A leucine sits one place from the end of the Acinetobacter shikimate kinase chain, and in the starting model a nanobody gathers framework and loop side chains around it. The site runs from this tail back along the enzyme's final helix. Every structure and outcome described here comes from computation, and none has been measured.

The target sequence is: MIIHFIGPGGAGKTTTAIHLAQKIGVSYHDLDQCFLTAEGNISQYINKNSYSGYAIRNIQLYLKIRESLDPTRLNIIVCSSGFMTYQIDICPSYKKIRQEIESNPFTFLLIPSLEIESCTKEIIRRQLKRSYLDSSIEKEEKKIRSRFPIFIDFKCKKILTNDNPENIAEVIYTHLLDLIPLT

The starting nanobody is: DVQLVESGGGLVQAGGSLRVSCAASGRNVRISAVGWFRQAPGKEREFVAAIKVVSGNTYYADSVKGRFTISRDSAKNTVYLQMNSLKPEDTAVYYCAAQVKSGDRDVYDPDNYNYWGQGTQVTVSS

Folding the sequences together gives this model.
């Protein structure tokens, strides 16, 4: 059984995954961290290999993680912010992977708001507080806005990240109890 | 409220096997863990085994480890305790119990369980 966290950058996916994994005693796997370990800096990789090259490699790494997991154990996979937003024909396997993640009852979209203006504003505010945000705010805002309709259209459970990560993890835990109830 | 009903107790010879069941029923209660406890005459209730609902993680008392297996069947709202290589010392009333909401509570302490069944007798003859 695999829990997927999807959503835009700055939505709190990794922080929430850490708290949830600790709370329920399971492992989490961060796809961006796995990419960093395997290939190095993502931005440098994109500059060298194009975004399409990065996306194809990221899909391969996702499959490698998924295939390495014990199917009898519960695991959390934190997807990269763009992972569910690639062009559908980017590689032969991607359409099926995206459909499997979307239809999985344990997939959660983490997002600050379901309203595009509030969501964009909040993500930008969070990213400005980080030491590594240094590029064009206009470019980042465009990226968030272009991806927002794609995320909202997914048929998966949506979790607002409008609280501290520990409380968000508790909300997700409550949903997991409802999905696999003993009563 | 949650109701827990044990079944499958009985008389068995030493070395034998028995499976006890705990059927859970009720409304709007989020069970986070199910535990089995046992009480022999004149003794305190003691922990036997537990399973956490979300993770599937299992926990066993040292005295039953390797002989007993806890499992669940969510399709039937039932938790099972398979008891193998039974000894006369395993003779007791077996109770199932449920924790609600918290996923990180200690499973070994009976005070952490909110709901209790009425028990099923297990008797192991020499």
């Amino acid at each position: 059984m695999i829990i997927h966290f999807i959503g835009p950058g700055g939505a709190g996916k990794t922080t929430t995954a850490i708290h949830l994994a600790q709370k329920i005693g399971v492992s989490y796997h961060d796809l961006d961290q796995c990419f960093l370990t395997a290939e190095g800096n993502i931005s440098q990789y994109i500059n060298k290999n194009s975004y399409s090259g990065y996306a194809i490699r990221n899909i391969q790494l996702y499959l490698k993680i998924r295939e390495s997991l014990d199917p009898t154990r519960l695991n959390i996979i934190v997807c990269s912010s763009g992972f569910m937003t690639y062009q559908i024909d980017i590689c032969p396997s991607y359409k099926k992977i995206r459909q499997e993640i979307e239809s999985n009852p344990f997939t959660f979209l983490l997002i600050p708001s379901l309203e595009i203006e509030s969501c964009t504003k909040e993500i930008i505010r969070r990213q400005l507080k980080r030491s590594y945000l240094d590029s064009s705010i206009e470019k980042e805002e465009k990226k968030i806005r272009s991806r927002f309709p794609i995320f909202i259209d997914f048929k998966c459970k949506k979790i607002l990240t409008n609280d501290n990560p520990e409380n968000i993890a508790e909300v997700i835990y409550t949903h997991l109890l409802d999905l696999i109830p003993l009563t | 409220d949650v109701q827990l009903v044990e079944s499958g107790g009985g008389l068995v010879q030493a070395g034998g096997s028995l499976r006890v069941s705990c059927a859970a029923s009720g409304r709007n209660v989020r069970i986070s863990a199910v535990g089995w406890f046992r009480q022999a005459p004149g003794k305190e209730r003691e922990f036997v085994a537990a399973i956490k609902v979300v993770s599937g993680n299992t926990y066993y008392a040292d005295s039953v480890k390797g002989r007993f297996t806890i499992s669940r069947d969510s399709a039937k709202n039932t938790v099972y305790l398979q008891m193998n290589s039974l000894k006369p010392e395993d003779t007791a009333v077996y109770y199932c119990a449920a924790q609600v909401k918290s996923g990180d509570r200690d499973v070994y302490d009976p005070d952490n369980y909110n709901y209790w069944g009425q028990g099923t007798q297990v008797t192991v003859s020499s």

Residues are numbered sequentially along each chain, not by an antibody scheme. That leucine is target Leu182, and the binder meets it with Ala24, Ile31, Arg72, Asn77 and Val79. Along the helix, binder Arg30 forms a salt bridge with target Asp178, while binder Val54 rests against target Tyr173, Leu176, Leu177 and neighboring Ile180. Each step makes one replacement in the baseline, the best binder so far.

What does Ser102Phe do in CDR3, the third binding loop? It ranks far worse, and the starting design stays. Serine only grazes target Tyr173, and with phenylalanine the binder cannot be placed reliably. The ring may be too bulky here, though there is no trustworthy structure to confirm it.

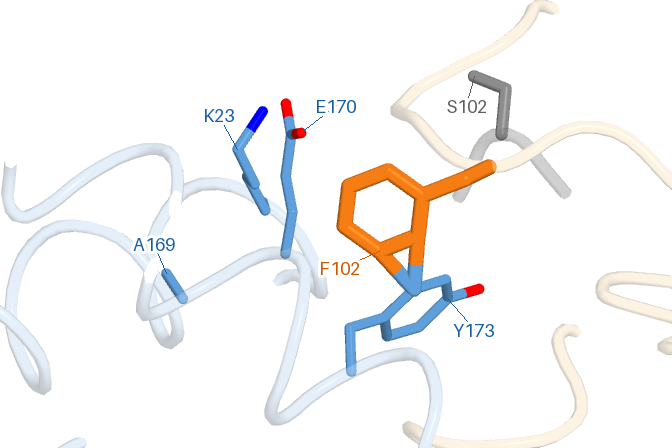
Ser102Phe is shown with target Lys23, Ala169, Glu170 and Tyr173, with the old side chain gray, the new one orange and target residues blue. These views use one predicted model apiece and draw its polar contacts as dashes; some don't hold up in repeat predictions, and the text doesn't count them.

How does Lys101Tyr fare, one position earlier? The modelled interface improves, making this the new baseline. Lysine merely brushes target Tyr173 and Leu177, whereas tyrosine lies against Glu170, Tyr173, Thr174 and Leu177 and hydrogen bonds to Lys23 and Glu170. Contacts at the tail also shift, and binder Val29 loses its backbone hydrogen bond to target Thr183. A neutral side chain with a polar tip seems to suit this partly polar helix face better than lysine does.

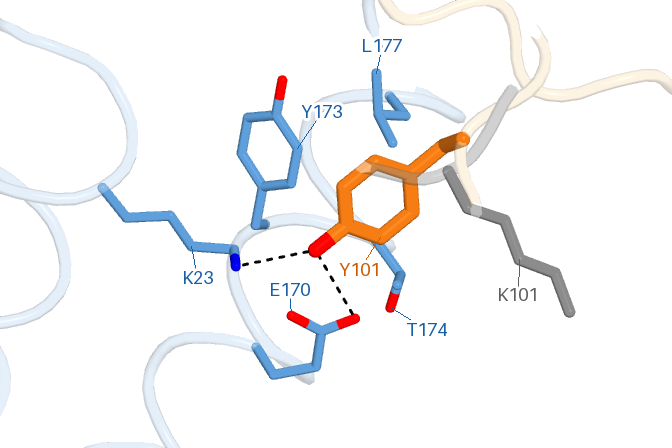
Lys101Tyr is shown with target Lys23, Glu170, Tyr173, Thr174 and Leu177.

What happens when Gly103Ala adds a methyl group to the same loop? Predicted binding is stronger, and the replacement is kept. Glycine has no consistent contact in the baseline, while alanine nestles against target Lys23 and Tyr173. Binder Tyr101 gives up its bond to Lys23 and trades packing on Tyr173 for a backbone hydrogen bond to it, and binder Val29 regains its bond to the tail. The methyl probably fills a small space and may also steady the loop.

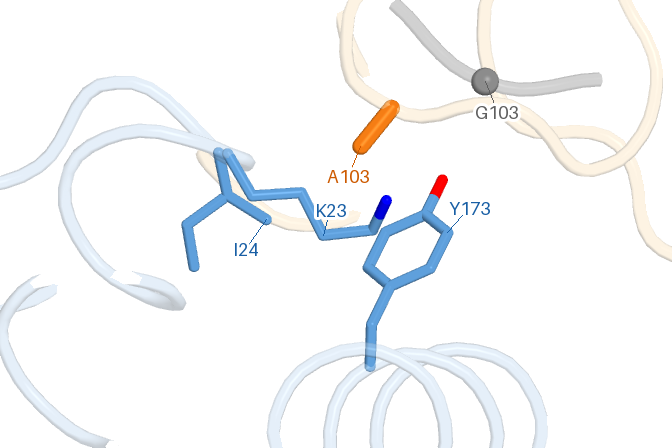
Gly103Ala is shown with target Lys23, Ile24 and Tyr173, the old binder laid onto the new pose.

Where does Asp104Thr, next along CDR3, leave the design? It ranks far worse, so aspartate stays. Both side chains only skim target Lys23, but with threonine, binder Tyr101 loses its packing against target Glu170 and its backbone bond to Tyr173. Aspartate may help shape the loop, or its charge may complement the nearby lysine.

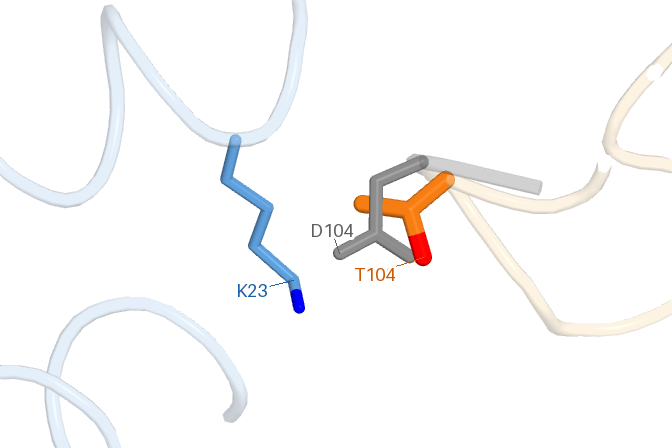
Asp104Thr is shown beside target Lys23.

How does the calculation treat Tyr108Arg, further along CDR3? It disfavors the replacement, which is dropped. Neither residue keeps in contact with the target, so the contacts do not explain the result.

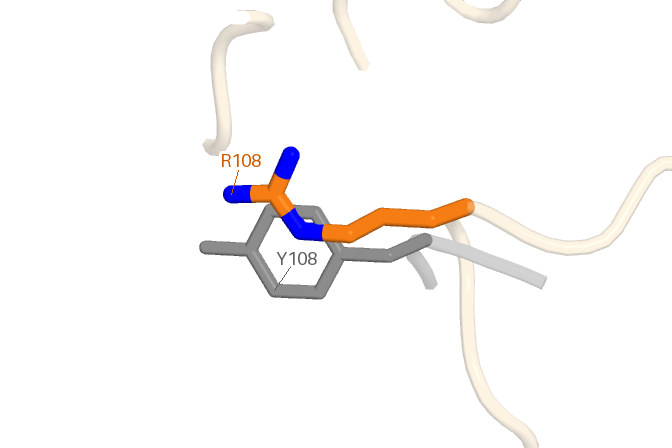
Tyr108Arg is shown with no target residue close enough to draw.

What comes of Ser55Asn, over in CDR2? Predicted binding is much weaker, and the baseline holds. Serine lightly touches target Ile24, Val26 and Leu74, and the asparagine variant has no dependable placement. A larger polar group may be hard to accommodate beside these hydrophobic residues.

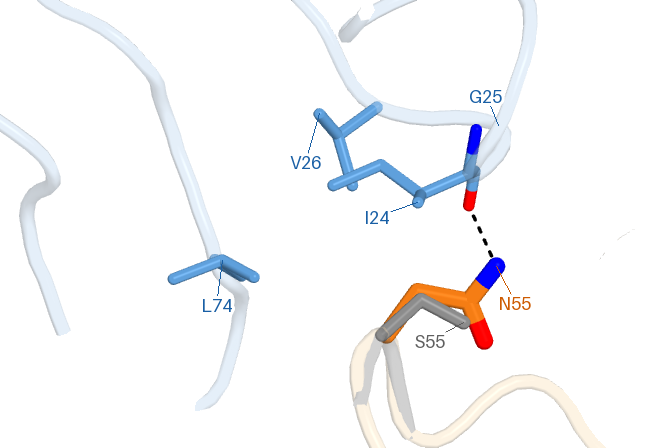
Ser55Asn is shown with target Ile24, Gly25, Val26 and Leu74.

What if Tyr101Gln exchanges the CDR3 ring for an amide? The design ranks better and becomes the baseline, with Ala103 still in place. Going into this step, tyrosine both packs against and hydrogen bonds to target Glu170 and Thr174. Glutamine retains only the hydrogen bond to Thr174 and the backbone bond to target Tyr173, so the contacts alone do not account for the gain. Perhaps both neutral residues engage the helix better than lysine, and the slimmer glutamine fits more easily.

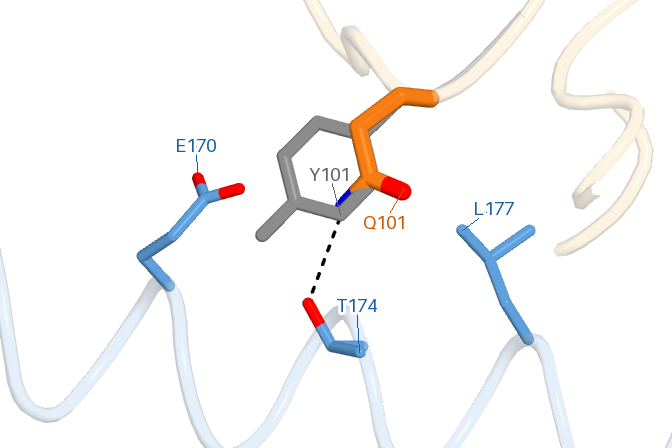
Tyr101Gln is shown with target Glu170, Thr174 and Leu177.

How does CDR2 respond to Val53Trp? The modelled interface deteriorates sharply, and valine remains. Valine sits at the fringe of target Leu177 and Ile180, while tryptophan leaves the binder's position uncertain. Those neighbors are hydrophobic, but there is probably too little room for so large a ring.

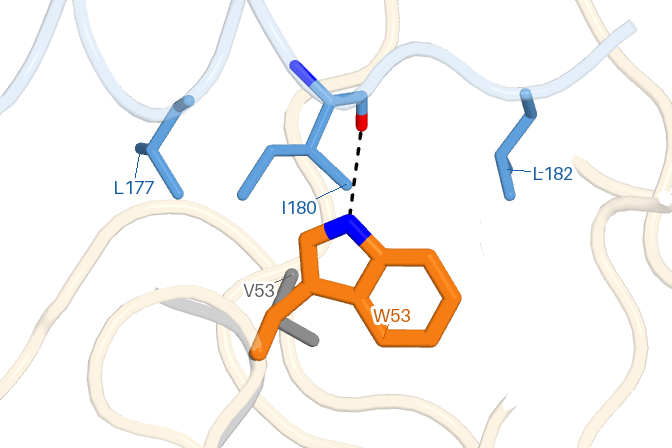
Val53Trp is shown with target Leu177, Ile180 and Leu182.

What is the effect of Ser55Val? It is strongly disfavored by the calculation and is set aside. Valine looks like a chemical match for target Ile24, Val26 and Leu74, which serine just reaches, yet no convincing complex emerges. The polarity of asparagine is therefore unlikely to be the whole story at this position.

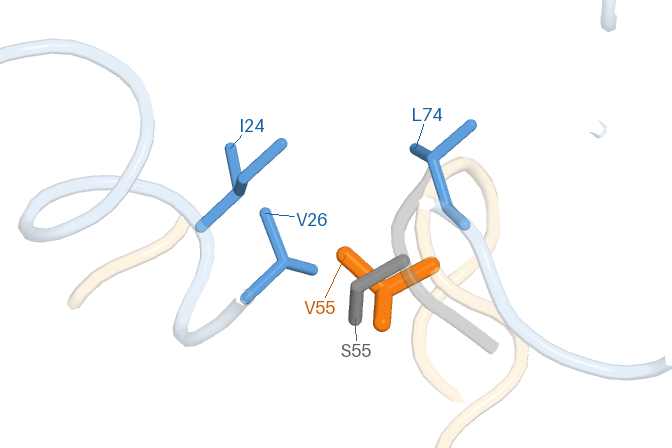
Ser55Val is shown with target Ile24, Val26 and Leu74.

What follows when Ser102Gly removes a CDR3 side chain? The design ranks worse, so serine is retained. Its light touch on target Tyr173 disappears, along with binder Gln101's backbone bond to that residue and binder Ala103's packing. New contacts form, including hydrogen bonds from binder Ser55 to the backbone of target Ile24 and from Gln101 to target Glu170, but they apparently do not compensate. With phenylalanine also disfavored, the position seems to need something small but less flexible than glycine.

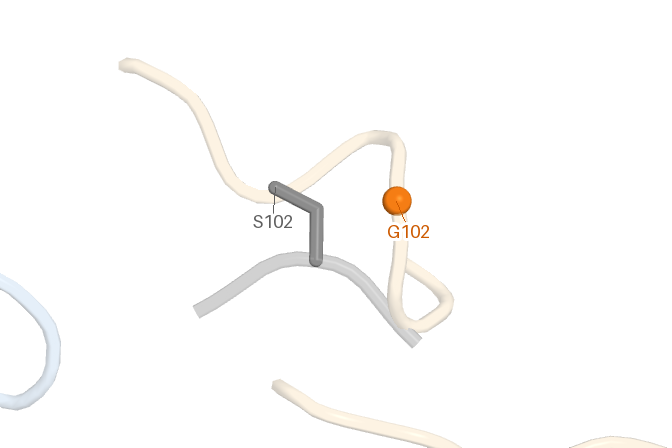
Ser102Gly is shown with no target residue near enough to be drawn.

How does Ile31Asp play out in CDR1? Predicted binding is far weaker, and the baseline is unchanged. Isoleucine presses against target Leu182 and Thr183, whereas the aspartate variant cannot be positioned with confidence. The likely cost is trading hydrophobic packing for a charge beside the leucine.

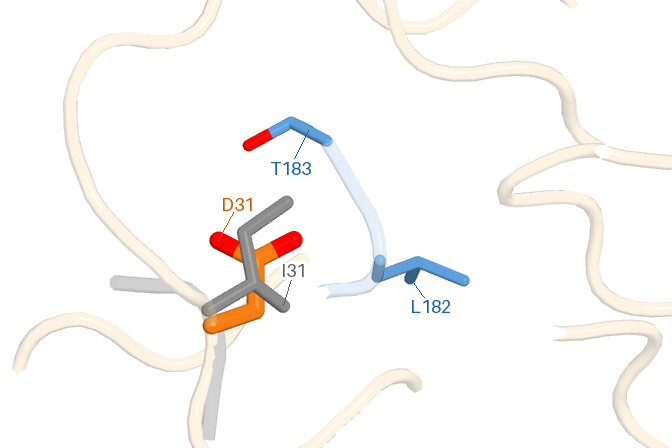
Ile31Asp is shown with target Leu182 and Thr183, the variant laid onto the earlier design's pose.

What does a negative charge do in CDR2, through Ser55Asp? This step ranks far worse and is discarded. Serine's glancing contact with target Ile24, Val26 and Leu74 gives way to an uncertain complex. Aspartate adds size as well as a charge that these side chains cannot balance, and either could matter.

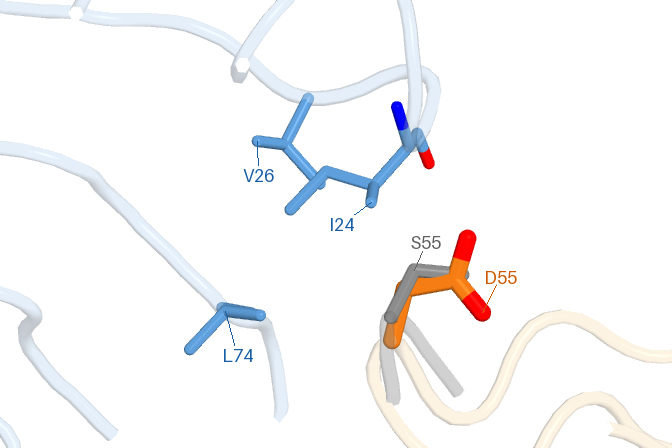
Ser55Asp is shown with target Ile24, Val26 and Leu74.

What about an aromatic ring there, with Ser55Phe? The calculation heavily disfavors it, and serine stays. Where serine sits lightly against the hydrophobic patch, phenylalanine yields no reliable arrangement. Asparagine, valine, aspartate and phenylalanine differ widely in chemistry but are all larger than serine, which suggests a tight space or a particular role for its hydroxyl.

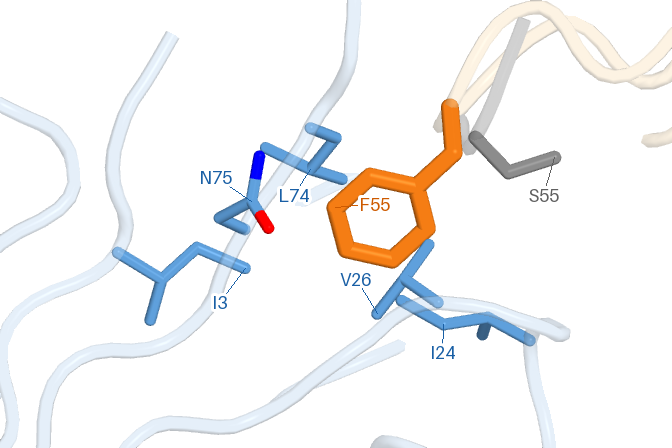
Ser55Phe is shown with target Ile3, Ile24, Val26, Leu74 and Asn75, the variant laid onto the earlier design's pose.

How does Ser32Ile in CDR1 compare with the baseline? It ranks much worse and is not carried forward. Serine makes only faint contact with target Tyr173 and Leu177, and with isoleucine the model finds no clear way to seat the binder. A branched side chain may crowd the helix or distort the loop.

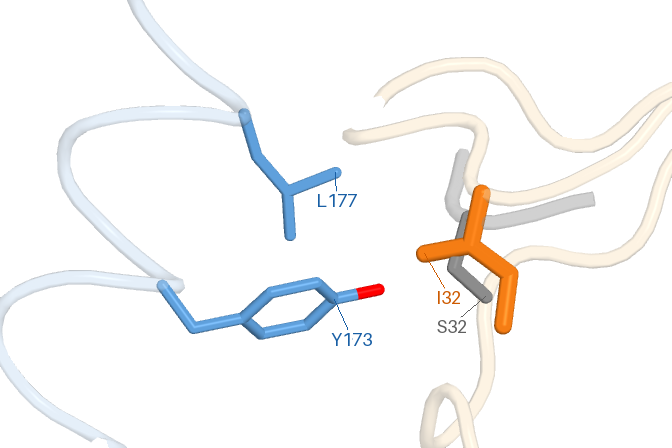
Ser32Ile is shown with target Tyr173 and Leu177.

What happens when Asn57Asp turns a CDR2 amide into an acid? The modelled interface deteriorates greatly, so asparagine is kept. Asparagine hydrogen bonds to the backbone of target Gly25, while the aspartate variant has no credible placement. The two are almost the same shape, so the likely cause is the loss of a hydrogen bond donor or the added charge.

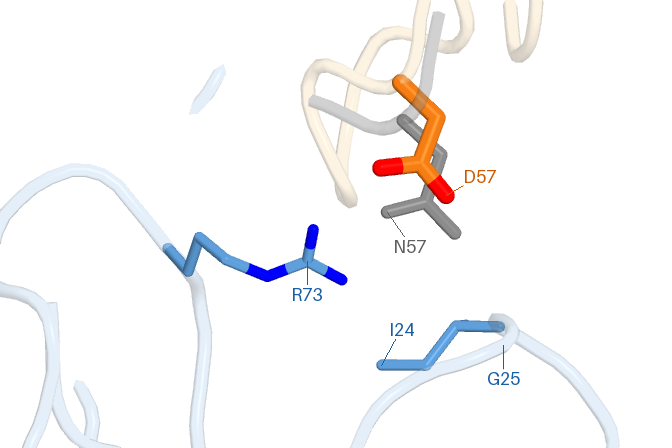
Asn57Asp is shown with target Ile24, Gly25 and Arg73.

The best design overall carries Lys101Gln, reached by way of tyrosine, and Gly103Ala. It ranks far better than the start, although confidence in its predicted interface is only moderate.

Its sequence is: DVQLVESGGGLVQAGGSLRVSCAASGRNVRISAVGWFRQAPGKEREFVAAIKVVSGNTYYADSVKGRFTISRDSAKNTVYLQMNSLKPEDTAVYYCAAQVQSADRDVYDPDNYNYWGQGTQVTVSS

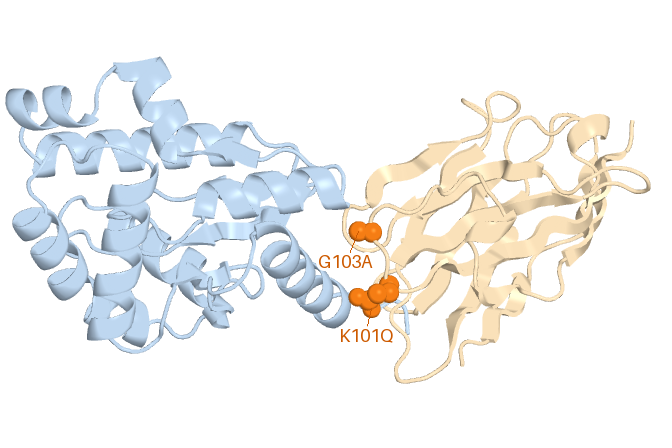
The whole final complex is shown with the target pale blue, the binder pale orange and the changed side chains, Gln101 and Ala103, as orange spheres.

The predictions favor a binder that holds both the target's tail and its final helix. At the tail, binder Ala24, Ile31 and Val79 give target Leu182 a hydrophobic seat, while binder Arg72, Asn77 and the backbone of Val29 supply hydrogen bonds. On the helix, binder Arg30 pairs with target Asp178, and binder Val54 provides compact hydrophobic packing. Of these positions only 31 is varied, so the case for the others rests on their modelled contacts.

In CDR3, the calculation prefers a neutral hydrogen bonding residue at 101, with glutamine the best of those tried, and alanine at 103 against target Lys23 and Tyr173. In CDR2 it prefers an amide at 57 to meet the target's backbone. It disfavors negative charge at binder positions 31 and 57, glycine at 102, and the replacements tried for Asp104 and Tyr108. Most consistently, it disfavors enlarging binder Ser32, Val53, Ser55 or Ser102, where a light touch on the target does not appear to mean there is room to fill.